The binder covers a surface formed by the target's N-terminal helix and a nearby stretch of strands and loops, where hydrophobic side chains lie among charged ones. The target is a CYTH domain-containing protein from Pontibacter, possibly just one domain of it, and the binder is a helical minibinder of 68 residues.

Target sequence: MSRFLERESRVKQTKLYILENTSASLLNNKKWHRILGKLLNEGQSFKIKLLLSDRILTCDFIREIEVTSALFDETGNFIEYLESEFITLNRTEEMIGFLNELNINYLESSSQIIIMGYLK

Starting binder sequence: NSPLSAETRRLFKALRALQRYAEDIQKYLVDDPKAQAELKKIQKEIAKLQAKLAEKGLEEEFQEFLNQ

Every structure and outcome here comes from a prediction model, and none has been tested by experiment. Each step mutates the parent sequence, meaning the best design so far. Mutated residues always belong to the binder.

## Step 1: Positions 14 and 17

The mutations are Ala14 to Ser and Ala17 to Val, both in the first helix. The starting design has no reliable placement on the target, so neither alanine has known contacts. Predicted affinity is essentially unchanged. The variant cannot be placed reliably either, and the parent stays.

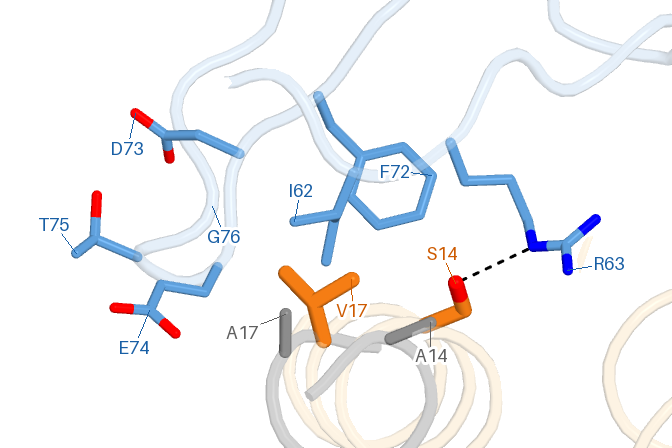
Ala14 to Ser and Ala17 to Val near the target's Ile62 and Phe72, with old side chains gray, new ones orange and target residues blue. Only one of the repeated predictions is pictured each time, with dashes for its possible hydrogen bonds; the text counts only contacts that most of the models share.

## Step 2: Positions 14, 17 and 18

Ala14 to Ser and Ala17 to Val are joined by Leu18 to Tyr, whose contacts are also unknown. This variant comes out behind in the prediction and is dropped. Only the tyrosine separates it from step 1, so that mutation appears unfavorable in this background, though without a dependable pose the reason is unclear.

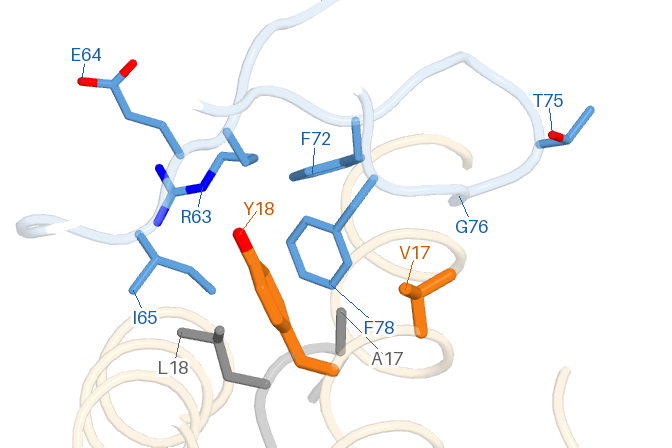
Ala17 to Val and Leu18 to Tyr, with the target's Ile65, Phe72 and Phe78.

## Step 3: Positions 20, 30 and 34

This step changes Arg20 to Glu in the first helix, Val30 to Pro in the following loop and Lys34 to Arg in the second helix, none with established partners. Predicted binding is stronger, and all three enter the parent sequence.

A defined pose now emerges. Arg34 lies against the target's Phe4 and forms a salt bridge with its Glu8, a fitting role for a flat, positively charged guanidinium group. Glu20 and Pro30 make no lasting contact but could help indirectly, for instance by stiffening the loop in proline's case.

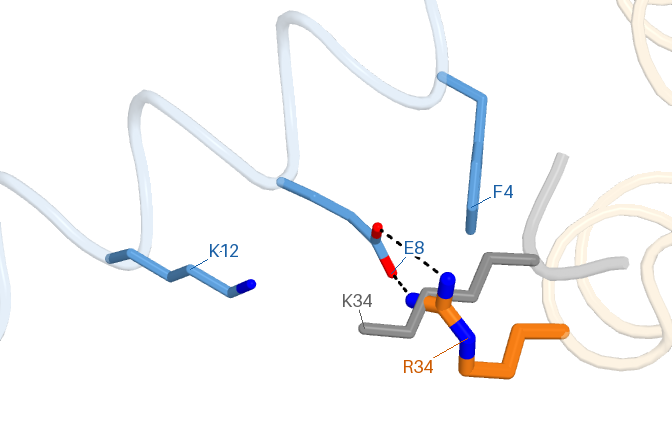
Lys34 to Arg beside the target's Phe4 and Glu8.

## Step 4: Positions 25, 35 and 42

Next come Ile25 to Phe, Ala35 to Glu and Ile42 to Val. Ala35 rests on the target's Phe4, which Ile25 grazes, while Ile42 brushes the target's Thr68 and Phe78. Predicted affinity is much lower, and the variant is discarded. Its placement becomes uncertain, possibly because a bulky ring and a carboxylate both crowd the space around Phe4.

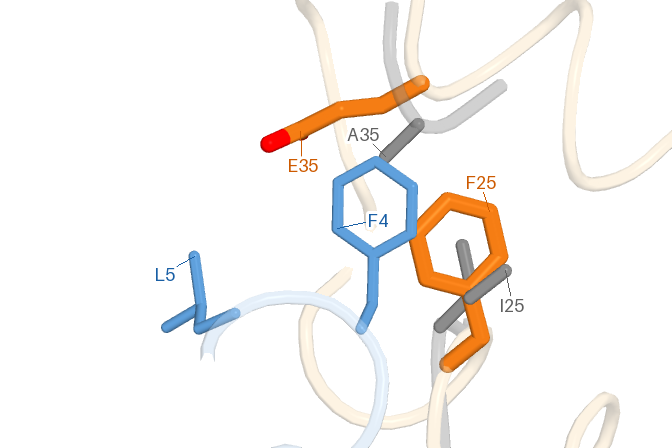
Ala35 to Glu and Ile25 to Phe around the target's Phe4 and Leu5.

## Step 5: Positions 18, 27 and 34

Leu18 to Tyr is combined with Lys27 to Gln and Arg34 to Lys. Leu18 packs against the target's Ile65 and Phe72, Lys27 has no regular partner, and Arg34 engages the target's Phe4 and Glu8. Predicted binding weakens, so the parent stands. With two interface residues altered and no trustworthy pose, the cause cannot be singled out.

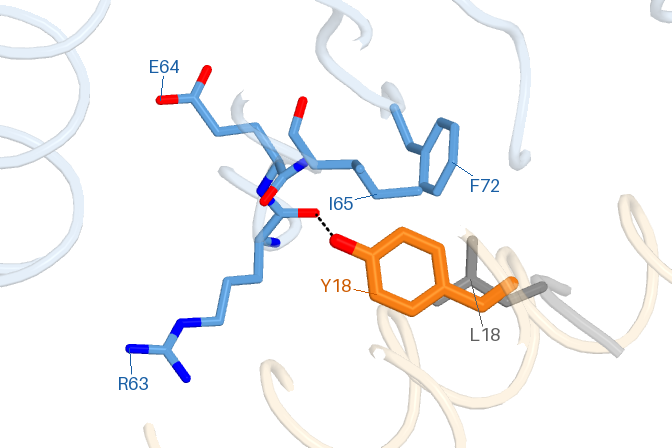
Leu18 to Tyr near the target's Glu64, Ile65 and Phe72.

## Step 6: Positions 17, 29 and 45

The mutations are Ala17 to Ile, Leu29 to Glu and Glu45 to Asn. On the target, Ala17 touches Phe72, Leu29 covers Ser2, Phe4 and Leu5, and Glu45 pairs with Arg63. The variant finishes about level in the prediction and is not adopted.

The binder shifts. Ile17 additionally reaches the target's Gly76 and Phe78, while Glu29 gives up Phe4 but hydrogen bonds to Ser2. Asn45 trades the salt bridge for contact with the target's Ile65. These gains and losses may simply cancel.

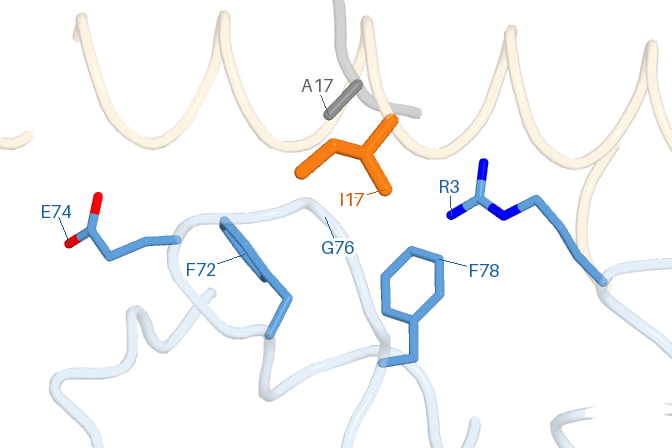
Ala17 to Ile with the target's Phe72, Gly76 and Phe78.

## Step 7: Positions 18, 21 and 38

Here the changes are Leu18 to Ala, Tyr21 to Ile and Glu38 to Leu. Leu18 sits on the target's Ile65 and Phe72. Tyr21 contacts the target's Arg3, Phe4 and Phe78 and hydrogen bonds to its Arg7, while Glu38 touches Phe4 and forms a salt bridge with the same arginine.

The variant falls far behind in the prediction and is rejected. No clear pose survives. Removing hydrophobic bulk along with both polar partners of Arg7 probably dismantles the center of the interface.

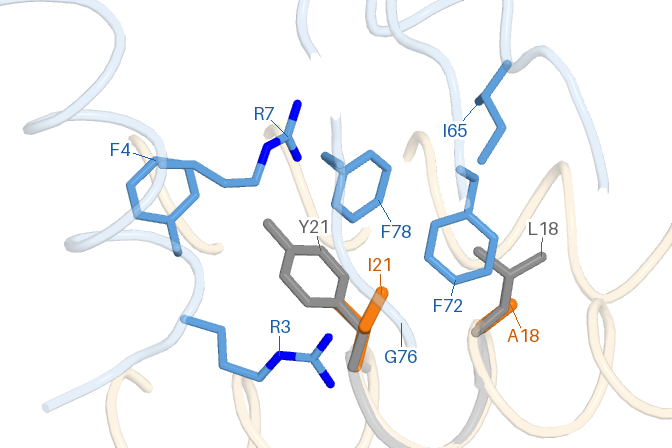
Tyr21 to Ile and Leu18 to Ala, laid onto the parent's pose, with the target's Phe4, Arg7, Ile65 and Phe78.

## Step 8: Positions 38, 41 and 45

The second helix receives Glu38 to Arg, Lys41 to Asn and Glu45 to Ile. The glutamates pair with the target's Arg7 and Arg63 respectively, and Lys41 lies on its Val67, hydrogen bonding to that residue's backbone. Predicted affinity is lower, and the parent is retained. The pose is no longer dependable, but repulsion between Arg38 and the target's Arg7 is a plausible contributor.

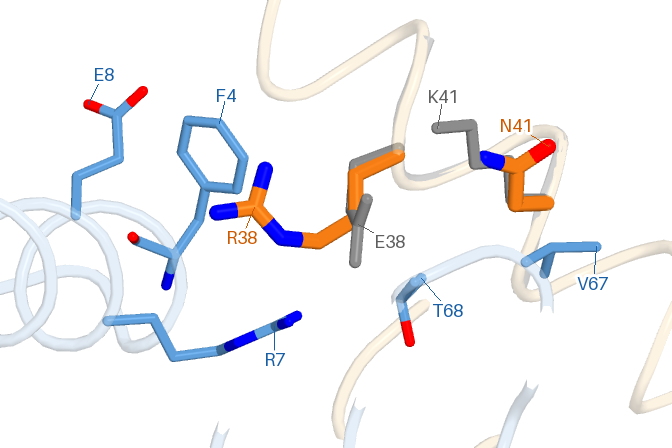
Glu38 to Arg and Lys41 to Asn, laid onto the parent's pose, near the target's Arg7 and Val67.

## Step 9: Positions 10, 18 and 45

This step tests Arg10 to Tyr, Leu18 to Asn and Glu45 to Leu. Arg10 only skims the target's Phe61, Leu18 rests on its Ile65 and Phe72, and Glu45 pairs with its Arg63. Weaker predicted binding rules the variant out.

In a shifted pose, Tyr10 takes over the target's Ile65, Asn18 hardly reaches Phe72 and Phe78, and Leu45 finds no steady partner. A small polar amide probably makes a poor cover for this hydrophobic patch.

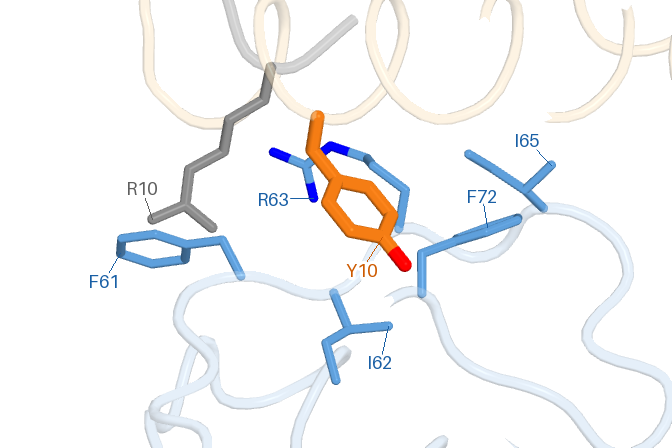
Arg10 to Tyr beside the target's Phe61 and Ile65.

## Step 10: Positions 17, 19 and 29

Ala17 to Val accompanies Gln19 to Arg and Leu29 to Glu. Ala17 touches the target's Phe72, Gln19 has no consistent contact, and Leu29 lies over the target's Ser2, Phe4 and Leu5. The variant comes out ahead in the prediction and becomes the parent sequence.

Val17 spreads across the target's Phe72, Glu74 and Gly76, where glycine's lack of a side chain presumably leaves room. Glu29 hydrogen bonds to the target's Ser2 and still touches Leu5, while Arg19 has no lasting partner. Both new contacts look useful, but similar ones brought no net gain in step 6, so the credit stays with the combination.

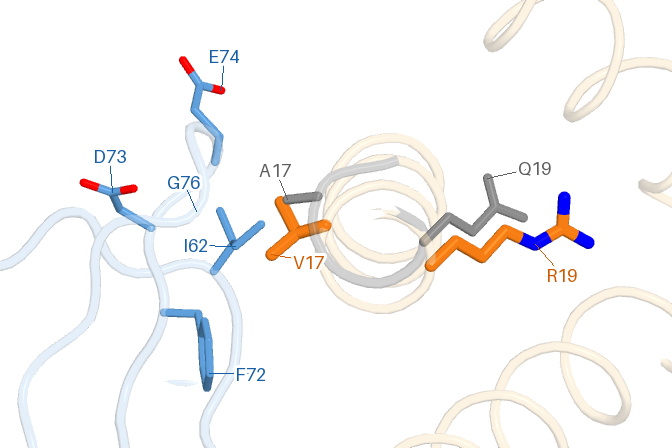
Ala17 to Val and Gln19 to Arg, with the target's Phe72, Glu74 and Gly76.

## Step 11: Positions 28 and 45

The mutations are Tyr28 to Ile and Glu45 to Ile. Tyr28 leans on the target's Ser2, and Glu45 pairs with its Arg63 while also touching Ile65. Predicted affinity drops sharply, and neither is kept.

Ile28 still meets the target's Ser2, but Ile45 merely grazes Val67. The binder moves, and its residues 13, 14 and 18 lose contacts with the target's Glu74, Arg63 and Ile65 respectively. Either mutation could be behind this slippage.

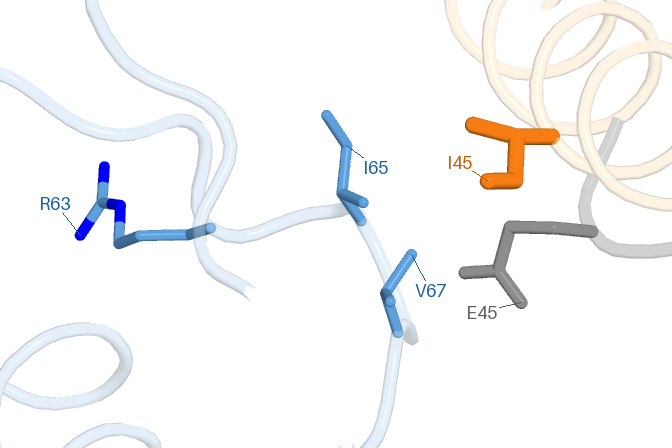
Glu45 to Ile near the target's Arg63, Ile65 and Val67.

## Step 12: Positions 17, 34 and 35

Val17 to Ile is tried with Arg34 to Lys and Ala35 to Gly. Val17 covers the target's Phe72, Glu74 and Gly76. Arg34 and Ala35 flank the target's Phe4, with the arginine also bridging to Glu8. Predicted binding is much weaker, leaving the parent in place.

Ile17 and Lys34 preserve their predecessors' contacts, whereas Gly35 almost loses Phe4. Glycine is therefore the leading suspect, since it removes a packing methyl group and tends to destabilize helices, though it is not tested alone.

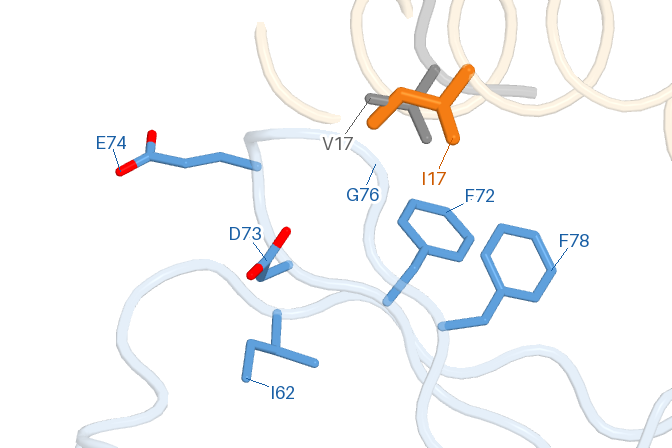
Val17 to Ile against the target's Phe72, Glu74 and Gly76.

## Step 13: Positions 18 and 32

Leu18 to Tyr is now paired with Asp32 to Asn in the loop. In this parent, Leu18 packs against the target's Ile65, and Asp32 has no stable contact. Predicted affinity is higher, and both mutations are carried forward.

Tyr18 keeps the Ile65 contact and adds a hydrogen bond to the backbone of the target's Glu64, which leucine cannot offer. Asn32 lightly touches the target's Phe4 and Leu5. The same tyrosine appears in the setbacks of steps 2 and 5, so any benefit probably depends on the surrounding sequence.

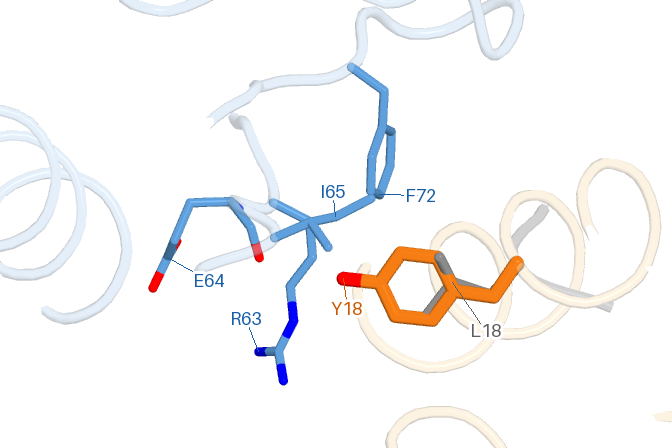
Leu18 to Tyr with the target's Glu64, Ile65 and Phe72.

## Step 14: Positions 2, 14 and 28

The changes are Ser2 to Leu, Ala14 to Ser and Tyr28 to Ile. The binder's Ser2 has no regular partner, Ala14 nestles against the target's Arg63 and Phe72, and Tyr28 touches the target's Ser2. The prediction puts this variant far behind, and it is set aside.

Leu2 makes no lasting contact, and Ser14 loses Phe72, only brushing the target's Ile62 and Arg63. Its hydroxyl may suit the bound pose poorly, although step 1, lacking a defined pose, shows no cost. Ile28 keeps its contact, but it also features in step 11, which raises suspicion without explaining the loss.

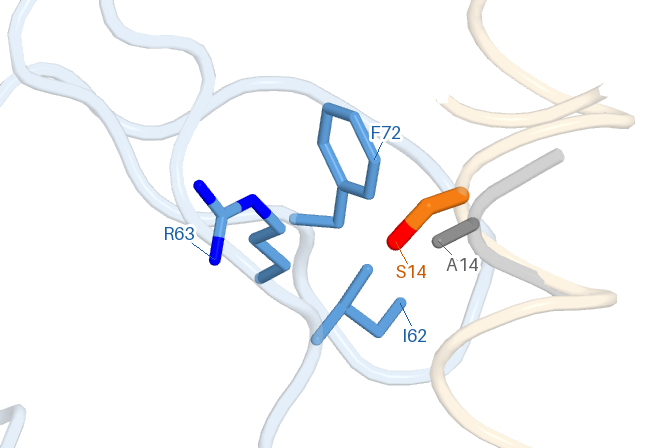
Ala14 to Ser among the target's Ile62, Arg63 and Phe72.

## Step 15: Positions 10, 35 and 38

This step makes Arg10 to Lys, Ala35 to Lys and Glu38 to Tyr. Arg10 skims the target's Leu40 and Phe61, Ala35 sits on its Phe4, and Glu38 touches Phe4 and Thr68 while pairing with Arg7. Predicted affinity is far lower, so the parent is unchanged.

The pose shifts, with Lys10 on the target's Asp60, Lys35 still on Phe4 and Tyr38 just reaching Glu66. The target's Arg7 loses both its salt bridge and its hydrogen bond from Tyr21, which likely accounts for part of the decline.

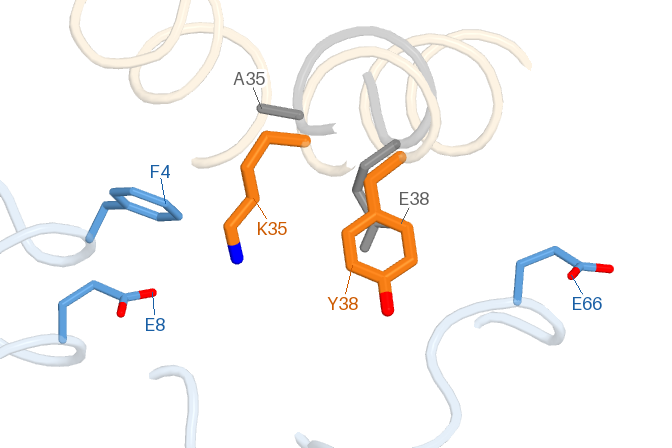
Glu38 to Tyr and Ala35 to Lys near the target's Phe4, Glu8 and Glu66, with the parent laid onto the new pose.

## Step 16: Positions 13, 45 and 61

Lys13 to Val and Glu45 to Ile are joined by Glu61 to Leu in the third helix. Lys13 forms a salt bridge with the target's Glu74, and neither glutamate has a steady partner in this parent. The result is stronger predicted binding, and the variant becomes the parent sequence.

Val13 packs against the target's Ile62 and Glu74, while the binder's Arg9 takes over the salt bridge and its Arg16 hydrogen bonds to the Glu74 backbone. The binder thus seems to gain hydrophobic contact without sacrificing the charge pair. Ile45 and Tyr18 now rest on the target's Glu64, and Leu61 has no persistent contact. Unlike in steps 8 and 11, Ile45 here displaces no salt bridge, which may be why it is tolerated.

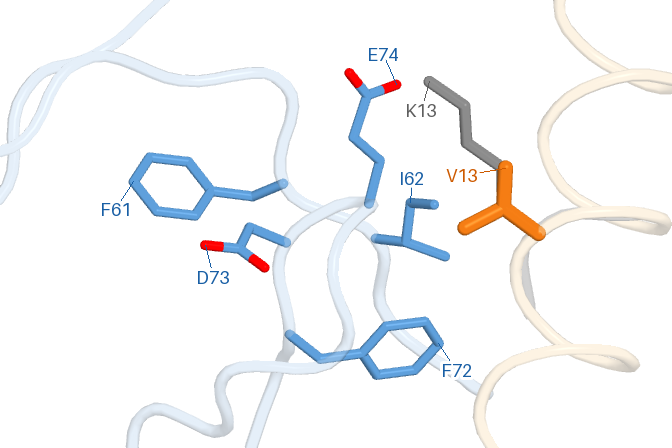
Lys13 to Val beside the target's Ile62 and Glu74.

## Step 17: Positions 9, 21 and 45

The mutations are Arg9 to Glu, Tyr21 to Val and Ile45 to His. Arg9 pairs with the target's Glu74, Tyr21 spans its Arg3, Phe4, Arg7 and Phe78, and Ile45 lies on its Glu64. Predicted binding is far weaker, and the variant is dropped. It has no dependable pose. Glu9 would face a like charge, and valine probably can neither fill the tyrosine's space nor replace its hydrogen bond to Arg7.

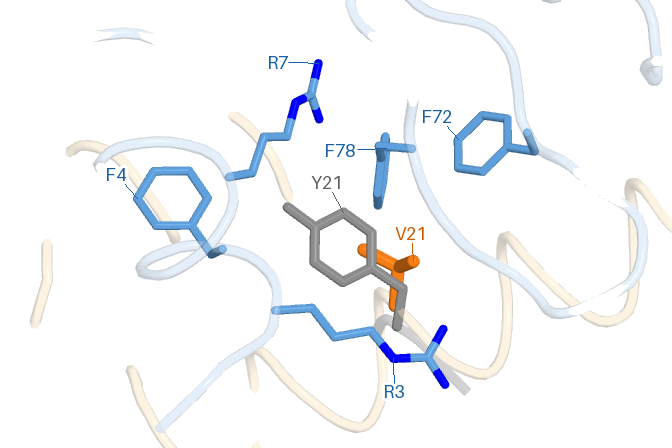
Tyr21 to Val with the target's Arg3, Phe4, Arg7 and Phe78.

## Step 18: Positions 9, 24 and 25

Arg9 to Tyr comes with Asp24 to Thr and Ile25 to Arg. Arg9 bridges to the target's Glu74, Asp24 lies against its Arg3 and hydrogen bonds to that backbone, and Ile25 grazes its Phe4. The variant lands far behind in the prediction and is not kept. Its placement is unreliable, perhaps because polar anchors at both ends of the first helix are disturbed together.

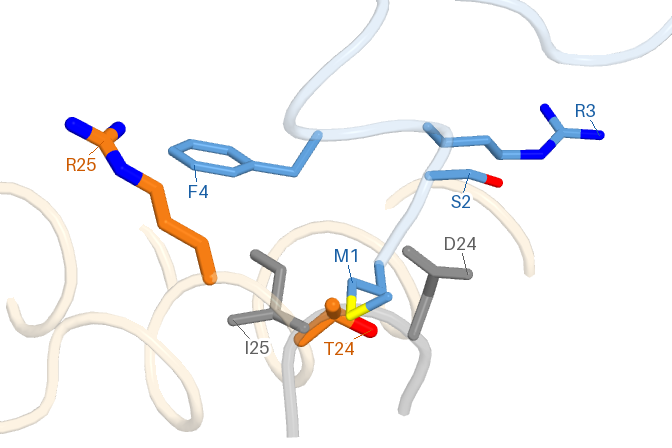
Asp24 to Thr and Ile25 to Arg near the target's Ser2, Arg3 and Phe4.

## Step 19: Positions 7 and 26

The first helix receives Glu7 to Asp and Gln26 to Glu, at positions with no sustained target contact. Predicted affinity hardly moves, and the parent stays. Neither new residue engages the target, as expected for mild changes outside the interface. Elsewhere, Lys48 gains a salt bridge to the target's Glu64 and Tyr21 packs less against Arg7, with no evident net effect.

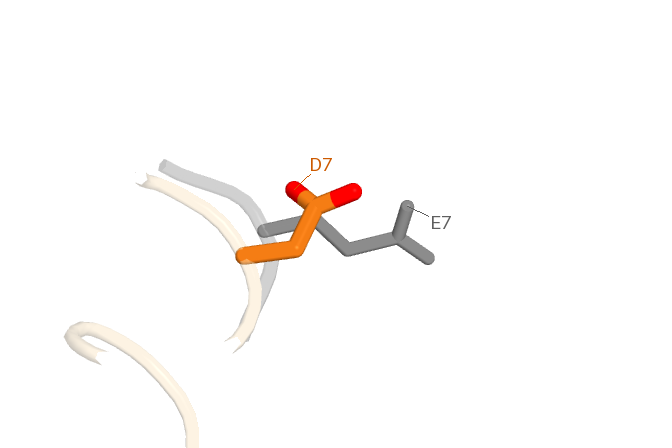
Glu7 to Asp, with no target residue close enough to draw.

## What the target asks of a binder

The best design is the one from step 16, which also carries the mutations of steps 3, 10 and 13. Its predicted affinity is far higher than that of the start, and its interface is modelled with confidence.

Final binder sequence: NSPLSAETRRLFVALRVYREYAEDIQKYEPDNPRAQAELKKIQKIIAKLQAKLAEKGLEELFQEFLNQ

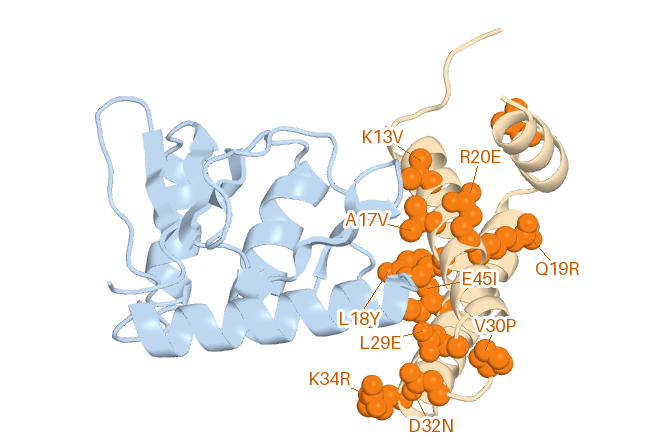
The final complex, with the target pale blue, the binder pale orange and side chains that differ from the start as orange spheres.

Because mutations are made in groups, the preferences at single positions remain inferences. At the target's N-terminal helix, the predictions favor a large aromatic residue with a hydrogen-bonding tip at binder position 21 and an acid at 38, so that Tyr21 and Glu38 both touch the target's Phe4 and hold its Arg7. A small Ala35 and a basic Arg34 also pack against Phe4, with the arginine pairing with the target's Glu8. The binder's Asp24 and Glu29 supply hydrogen bonds to the target's Arg3 backbone and Ser2.

Across the strands and loops, the predictions favor compact nonpolar residues, Val13, Ala14 and Val17, over the target's Ile62, Phe72, Gly76 and Phe78. The larger Tyr18 covers the target's Glu64 and both phenylalanines, with Ile45 also on Glu64. Basic residues suit the acidic rim, where Arg9 and Arg16 meet the target's Glu74 and Lys48 meets its Glu66.

The predictions argue against shrinking the side chains at binder positions 18 and 21, removing the charges at 9 and 38, or putting glycine or a long charged residue at 35. Variants that replace Asp24, Ile25 or Tyr28 also fare badly, although the part each of those mutations plays is uncertain.